# A helical minibinder against an acyl-CoA synthetase

## The starting design and how it sits

The starting design is a 63-residue minibinder that lays two helices against an acyl-CoA synthetase from Actinomycetes. All structures and effects on binding described here are computed, with nothing measured at the bench.

Target sequence: MFRKKELIINAAGKNMSPVNIEGKLKSASPLIGQACVFGDRRPYNVALIVLDPDAADTYAAAHGLADGSPATLVADPALQAVIAEAVERANGQLSRVEQVKHYRLLADEWLPDSDELTPTMKLKRRAVAEKYASVIDEVYSESSP

Starting binder: SNPNDTPEEKALKRRMKREIYRAYVRVLMALVRANPGKSEEEQMDVYRPLLRAYKRAMRAVDQ

Predicted complex (target, then binder):
Amino acid sequence: MFRKKELIINAAGKNMSPVNIEGKLKSASPLIGQACVFGDRRPYNVALIVLDPDAADTYAAAHGLADGSPATLVADPALQAVIAEAVERANGQLSRVEQVKHYRLLADEWLPDSDELTPTMKLKRRAVAEKYASVIDEVYSESSP
Amino acid sequence: SNPNDTPEEKALKRRMKREIYRAYVRVLMALVRANPGKSEEEQMDVYRPLLRAYKRAMRAVDQ
Repeated sequence: MFRKKELIINAAGKNMSPVNIEGKLKSASPLIGQACVFGDRRPYNVALIVLDPDAADTYAAAHGLADGSPATLVADPALQAVIAEAVERANGQLSRVEQVKHYRLLADEWLPDSDELTPTMKLKRRAVAEKYASVIDEVYSESSP
Repeated sequence: SNPNDTPEEKALKRRMKREIYRAYVRVLMALVRANPGKSEEEQMDVYRPLLRAYKRAMRAVDQ
């Protein structure tokens, strides 16, 4: 029996695995360190994305970004384009109902044994949903219903 | 991190935290490979010393 916290049932009643969708996102670019997908009782899926610390440092060095802070990196238009392309690649491997329609690239860092990750770097989905509730609502409000 | 840090202090702390993060992930992956088939609880007993060292190092950077 699958645990309810590992399942999205969208507004149309379609069942999906957020873990599968998150895996496709992370596989699409080394810059995507973590992704948390939401869509339960919603018309489509959205994601919160944070950068992988090592890949972010490599990117900053390769692109001459002297301030390698997460805030500087997520504001970089070229990095934003890499993430957008990665999300498109991931969506190409997903069914239409699974696809991530909107996302937010966060300046936050999700570290081992934190509010967002266990010591083995597994996602604390419920905790992320609670902590980022307003951000998730903003991501949904950016699209026309 | 400390909001009163200068940009230089923030950058130094970020570099130090990156090194601590890299070390943690490297050792964690090595422990995972060395202990196949362990349950979640058994894995935590194996990883606990690593986690303690990681948390101590991270606190030292943040003060």

The site is acidic and made largely of loops. On binder helix 1, Arg14 forms a salt bridge with target Asp67, Arg18 with target Asp57 and Glu109, and Arg22 with target Asp54 and Asp57. Further along, binder Tyr21, Tyr24, Val25 and Leu28 cover a less polar surface formed by target Pro53, Pro112, Pro119, Thr120 and Met121. Helix 2 brings Met44, Tyr47, Leu51, Tyr54 and Lys55 against the target's stretch from Pro112 to Thr120.

Each variant is built on the best design so far and compared with it. Replacements are always in the binder.

## The central face of helix 1

What does Arg18Met/Val25Lys do to the starting design?

Prediction: The pair is expected to enhance affinity. Lys25 keeps valine's contact with target Met121 and adds a salt bridge to target Asp52. Met18 rests against target Pro53 and Glu109 but gives up arginine's salt bridges. Lysine's hydrocarbon stem and charged tip plausibly suit a methionine beside an aspartate, although neither replacement is tested alone. Both are carried forward.

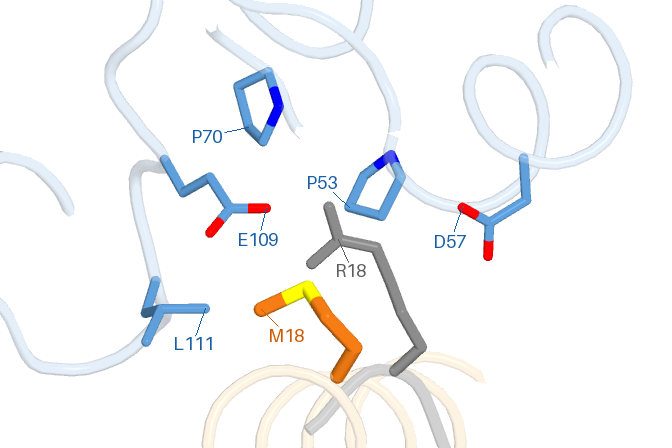
Arg18Met, with the old side chain in gray, the new in orange, and target residues including Pro53, Asp57 and Glu109 in blue. Each close-up shows one of several predicted models, with close polar atoms joined by dashes; the text counts only contacts that most of the models share.

How does Arg22Asn/Leu51Arg fare?

Prediction: It is predicted to be deleterious and is set aside. Asn22 still touches target Asp54, but being neutral it loses the salt bridges to that residue and target Asp57. On helix 2, Arg51 gains a salt bridge to target Asp113, which apparently does not compensate.

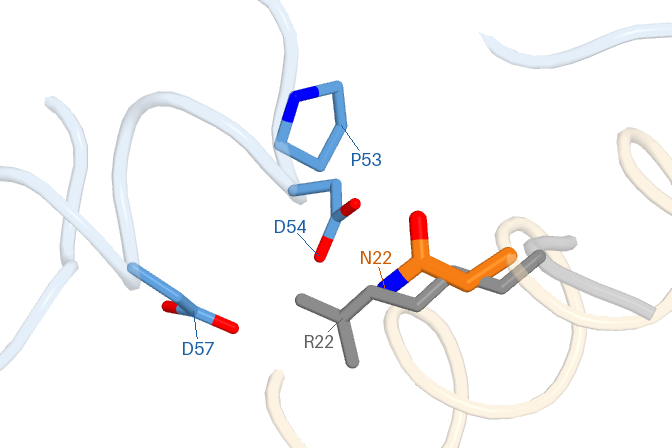
Arg22Asn beside target Pro53, Asp54 and Asp57.

What follows from Arg14Met/Tyr21Arg/Gln43Ser?

Prediction: The predicted effect is strongly negative. Met14 loses arginine's hold on target Pro70 and Glu109. Arg21 hydrogen-bonds to the backbone of target Asp113 but abandons the ring's packing against target Pro53, Pro112 and Met121, and the binder shifts. Position 43 has no lasting target contact either way, so the helix 1 replacements are the likelier causes.

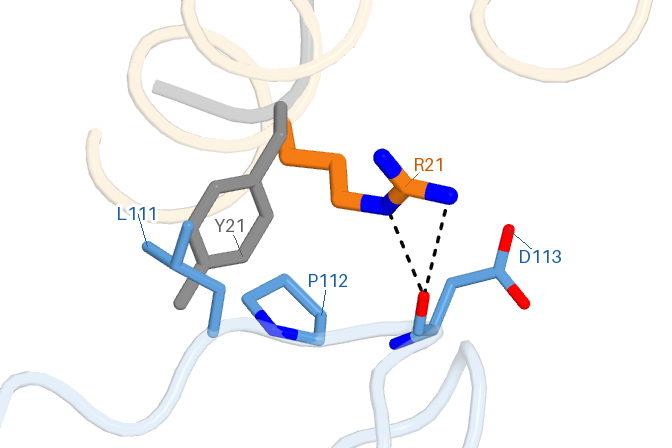
Tyr21Arg near target Leu111, Pro112 and Asp113, with the old binder overlaid on the new pose.

What happens with Met18Phe/Tyr24Ile?

Prediction: This variant is expected to reduce affinity greatly. Beforehand, Met18 lies against target Pro53 and Glu109, while Tyr24 covers target Pro112 and hydrogen-bonds to the backbone of target Pro119. Isoleucine has no hydroxyl for that bond, but the new binder cannot be placed reliably, so the cause remains uncertain.

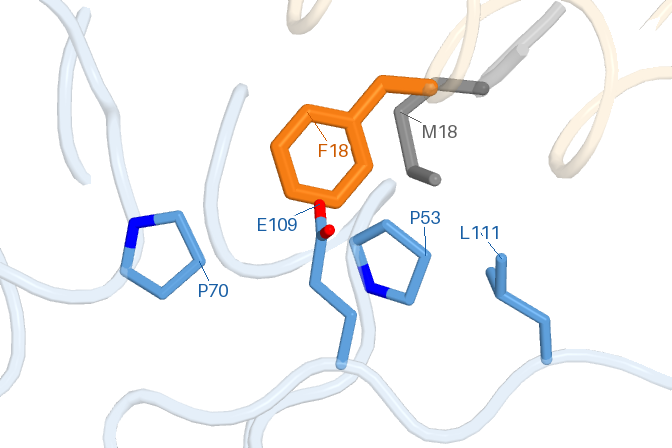
Met18Phe with target Pro53, Pro70, Glu109 and Leu111.

How does the interface respond to Tyr24Phe/Leu28Phe?

Prediction: The predicted effect is negative. Phe24 stays on target Pro112 and reaches target Met121, but the hydrogen bond to the target's Pro119 backbone disappears with the hydroxyl. Phe28 meets target Thr120 and Met121, as leucine does. Either the missing bond or the extra bulk at 28 could be responsible.

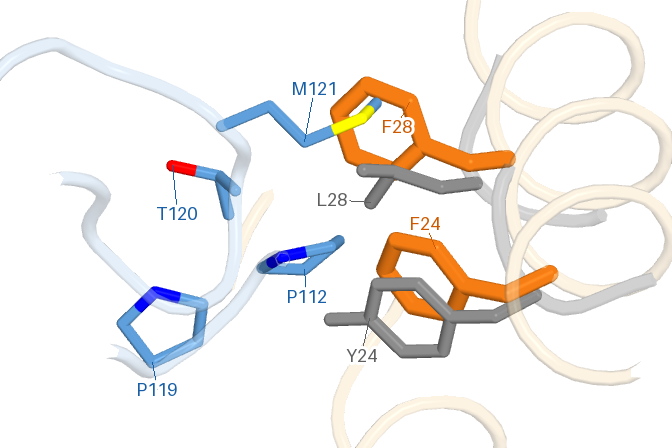
Tyr24Phe/Leu28Phe against target Pro112, Pro119, Thr120 and Met121.

What is the effect of Met18Arg/Val32Lys/Gln43Ser?

Prediction: The combination is predicted to be beneficial and becomes the best design so far. Arg18 recovers its salt bridges to target Asp57 and Glu109 and hydrogen-bonds to the backbone of target Gly68. Lys32 reaches the backbone of target Thr120, where the shorter valine makes no lasting contact, and binder Tyr21 gains a hydrogen bond to target Asp52. Ser43 stays off the interface. Long, positive side chains appear to suit these carboxylates and backbone carbonyls, though the credit cannot be divided.

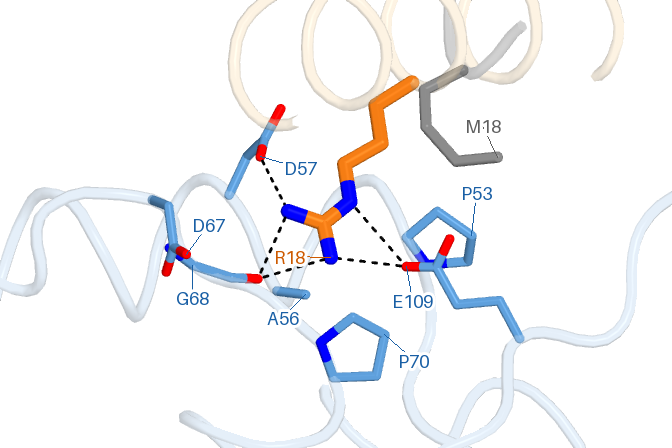
Met18Arg among target residues including Asp57, Gly68 and Glu109.

## Around the target's Thr120 loop

What comes of Lys25Ile/Leu28His/Glu40Gln?

Prediction: It is predicted to be highly deleterious. In the best design so far, Lys25 pairs with target Asp52, Leu28 covers target Thr120 and Met121, and Glu40 on helix 2 hydrogen-bonds to that threonine. Removing the charge at 25 and putting a polar ring at 28 could both hurt, but there is no dependable structure of the new complex to check.

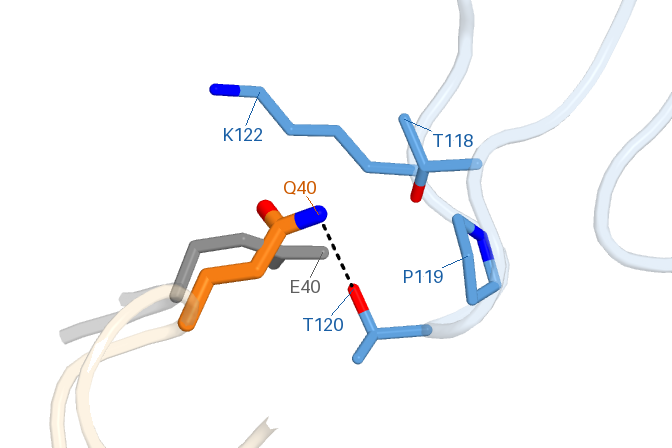
Glu40Gln near target Thr118, Pro119, Thr120 and Lys122.

What does Glu40Arg/Met44Leu do on helix 2?

Prediction: These replacements are expected to reduce affinity. Arg40 loses glutamate's hydrogen bond to target Thr120, and Leu44 loses methionine's packing against target Pro119. Arginine cannot accept a hydrogen bond as a carboxylate does, and branched leucine may lack methionine's reach.

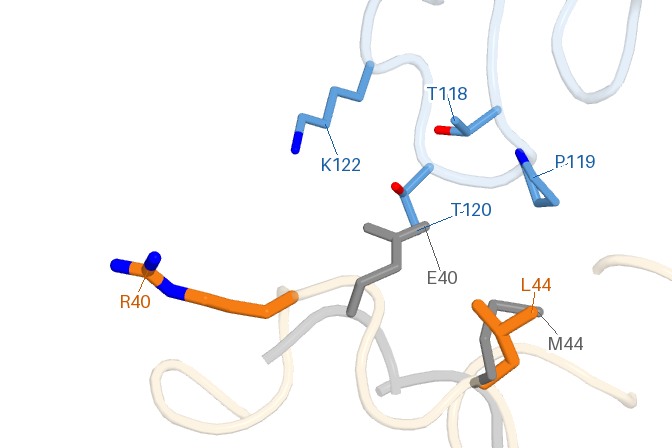
Glu40Arg/Met44Leu beside target Pro119, Thr120 and Lys122.

## The target's acidic patch and neighboring prolines

How does Arg18Tyr/Leu28Tyr compare with the best design so far?

Prediction: The predicted effect is large and negative. Tyr18 touches target Pro53 and hydrogen-bonds to target Glu109, but arginine's salt bridges are gone. Tyr28 finds no partners beyond leucine's, and binder Tyr21 loses target Asp52. Together with the Phe18 variant, this suggests that rings suit position 18 poorly, although each comes with another replacement.

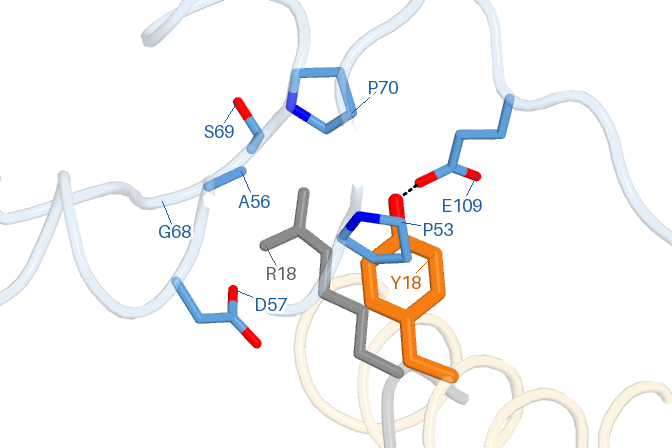
Arg18Tyr with target Pro53, Asp57, Gly68 and Glu109.

What about Arg22Lys/Tyr54Ile?

Prediction: The pair is expected to reduce affinity sharply. Lys22 retains the salt bridge to target Asp57 but not the one to target Asp54. On helix 2, binder Ile54 leaves target Pro112 and only grazes target Pro119 and Met121. The binder sits differently, perhaps because the tyrosine ring on that proline helps set its orientation.

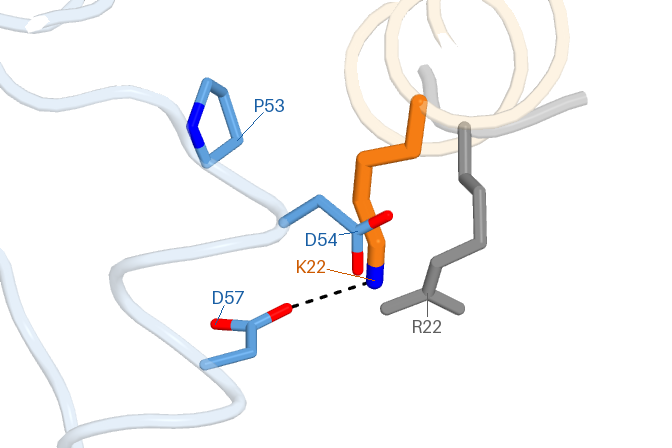
Arg22Lys facing target Pro53, Asp54 and Asp57.

Where does Tyr21Ser/Arg22Tyr/Glu40Asp lead?

Prediction: The variant is predicted to be deleterious. Little Ser21 merely brushes the surface that tyrosine covers and loses the hydrogen bond to target Asp52. Tyr22 forfeits the salt bridges to target Asp54 and Asp57. Asp40 keeps its bond to target Thr120 and adds a salt bridge to target Lys122, seemingly too little to offset the losses.

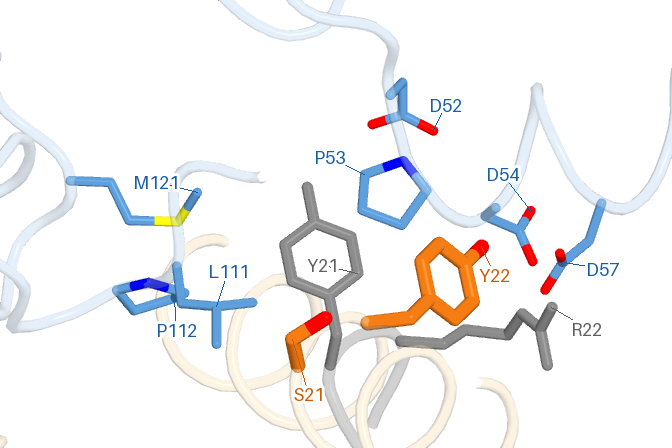
Tyr21Ser/Arg22Tyr near target Asp52, Asp54, Asp57 and Pro112.

Does Tyr21Phe/Leu28Phe make a difference?

Prediction: Its predicted effect is negative. Phe21 preserves the packing against target Pro53, Pro112 and Met121 but cannot hydrogen-bond to target Asp52. Phe28 keeps leucine's partners, while binder Lys32 loses its bond to the target's Thr120 backbone. The hydroxyl may matter, but Leu28Phe also appears in an earlier unfavorable variant and could share the blame.

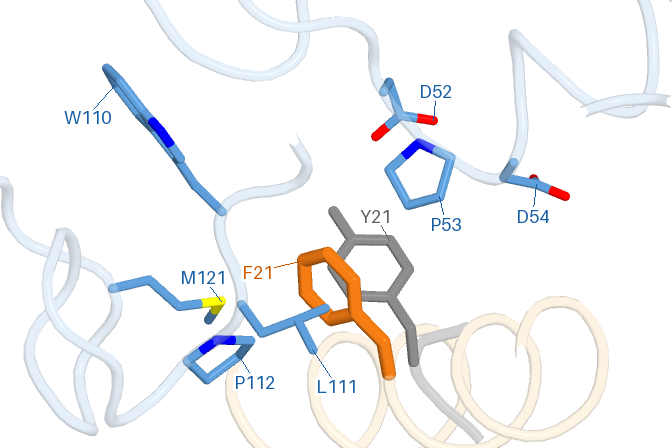
Tyr21Phe among target Asp52, Pro53, Pro112 and Met121.

What results from Arg14Lys/Leu28Met?

Prediction: Though chemically conservative, it is predicted to be strongly deleterious. Arg14 holds both the side chain and the backbone of target Asp67, whereas Lys14 leaves that loop and only skims target Glu109. Met28 still contacts target Thr120 and Met121, but binder Tyr21 loses target Asp52. Position 14 may need arginine's reach and broad guanidinium group as well as its charge.

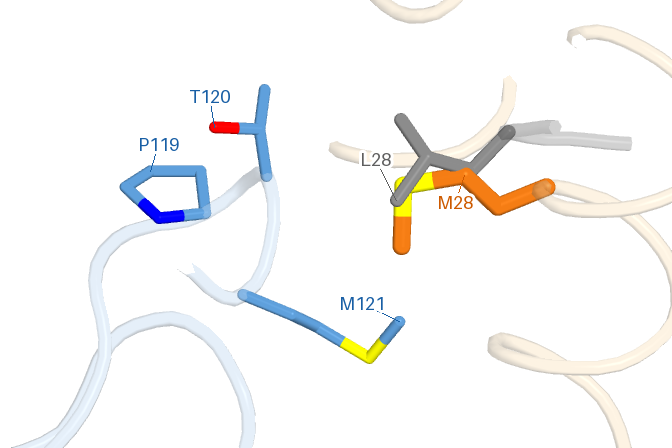
Leu28Met against target Pro119, Thr120 and Met121.

How does Tyr21Thr/Leu51Met turn out?

Prediction: It is expected to reduce affinity substantially. Of tyrosine's wide footprint, Thr21 keeps only target Pro112. Met51 stays on target Pro119 but loses target Asp113. As with serine, a small hydroxyl-bearing side chain seems unable to span the surface under the ring.

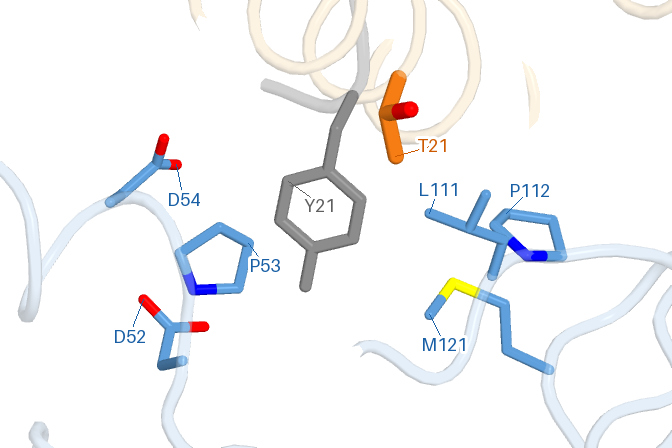
Tyr21Thr with target Asp52, Pro53, Pro112 and Met121.

## The target's Asp67 and Thr120 loops

What does Ala11Ile/Tyr47Val bring?

Prediction: The predicted effect is positive, and both replacements are carried forward. On helix 1, Ile11 packs against target Asp67, which alanine hardly reaches. On helix 2, Val47 trades tyrosine's packing against target Thr120 for glancing contact with that loop. The larger surface at 11 is a plausible source of the gain, but it is not tested alone, and the contacts do not explain any benefit from valine.

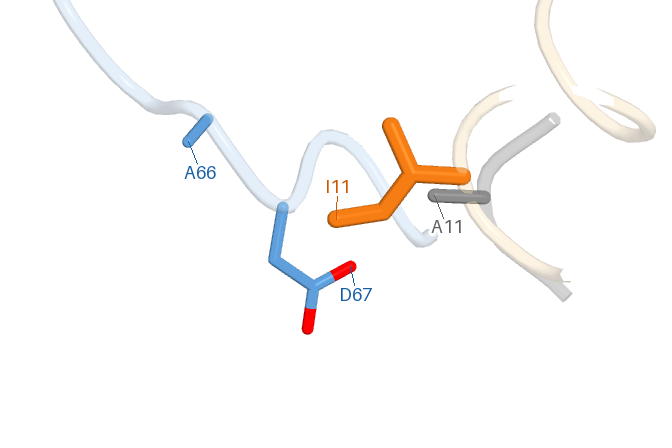
Ala11Ile beside target Ala66 and Asp67.

How does the design respond to Arg14Glu/Leu28Val?

Prediction: This pair is predicted to be severely deleterious. Glu14 loses the salt bridge to target Asp67 and the contact with target Ser69, consistent with repulsion between like charges. The shorter Val28 keeps target Thr120 but no longer reaches target Met121. Binder Tyr21 also parts from target Asp52 and Asp54.

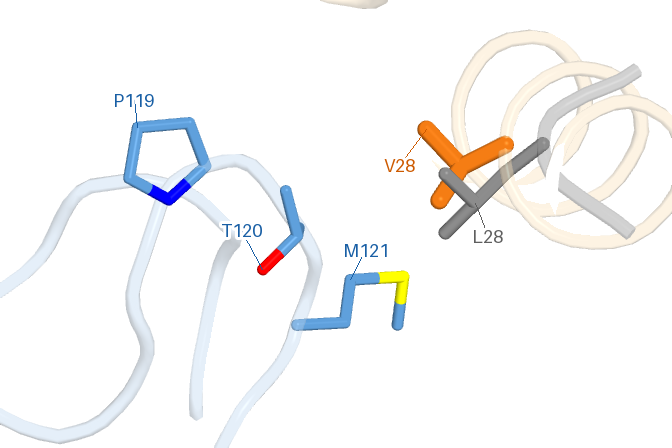
Leu28Val near target Pro119, Thr120 and Met121.

What is the outcome of Lys25Gly/Leu28Met?

Prediction: The variant is expected to reduce affinity. Gly25 has no side chain to pair with target Asp52 and scarcely meets target Met121, while Met28 retains only target Thr120. Binder Tyr21 loses its hydrogen bond to target Asp52 too. Glycine also tends to destabilize helices, which may add to the cost.

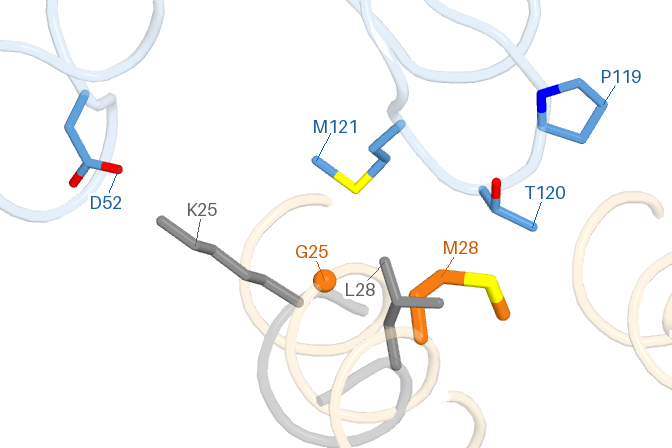
Lys25Gly/Leu28Met with target Asp52, Pro119, Thr120 and Met121.

What happens with Arg14Glu/Lys32Leu?

Prediction: Here the predicted effect is negative. Glu14 again lets go of the target's Asp67 loop, and nonpolar Leu32 cannot replace lysine's hydrogen bond to the backbone of target Thr120. Helix 1 thus loses a polar attachment near each end of its binding face, which probably accounts for the result.

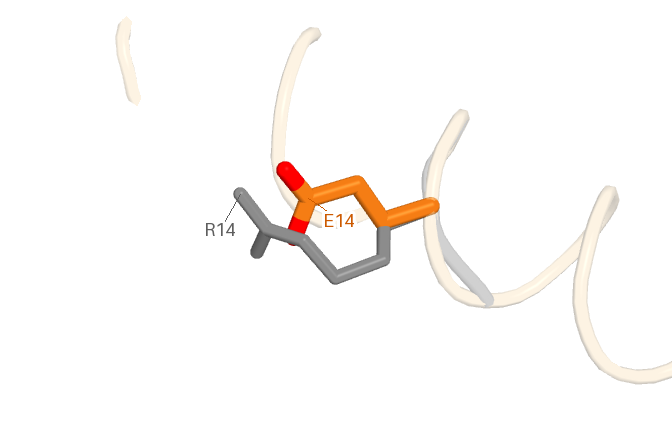
Arg14Glu, with the old binder overlaid on the new pose and no target residue near enough to be drawn.

## The whole interface

The best design overall carries Ala11Ile/Val25Lys/Val32Lys/Gln43Ser/Tyr47Val, a set expected to enhance affinity greatly over the start. Its interface is modelled with confidence.

Final binder: SNPNDTPEEKILKRRMKREIYRAYKRVLMALKRANPGKSEEESMDVVRPLLRAYKRAMRAVDQ

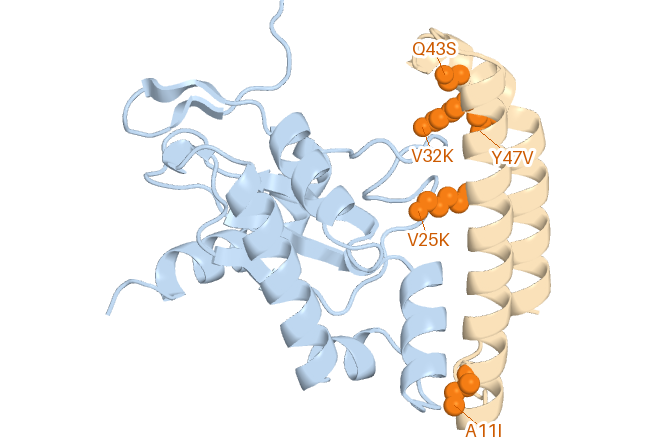
The final complex, with the target in pale blue, the binder in pale orange and the side chains that differ from the start as orange spheres.

The predictions favor long, positive side chains along helix 1: Arg14 for target Asp67, Arg18 for target Asp57 and Glu109, Arg22 for target Asp54, Lys25 for target Asp52 and Lys32 for the target's Thr120 backbone. They also favor binder tyrosines at 21, 24 and 54 around target Pro112, with Tyr21 hydrogen-bonding to target Asp52 and Tyr24 to the target's Pro119 backbone. Binder Ile11, Leu28, Met44 and Leu51 supply nonpolar packing, and an acidic side chain at 40 engages target Thr120. Binder position 47 does not appear to need a ring.

Because the replacements come in groups, each single-position preference is an inference. With that caution, the predictions favor keeping leucine at binder position 28 and avoiding any substitute for arginine at 14 or 22, rings at 18, loss of the interface tyrosines, uncharged residues at 25 or 32, and a positive charge at 40.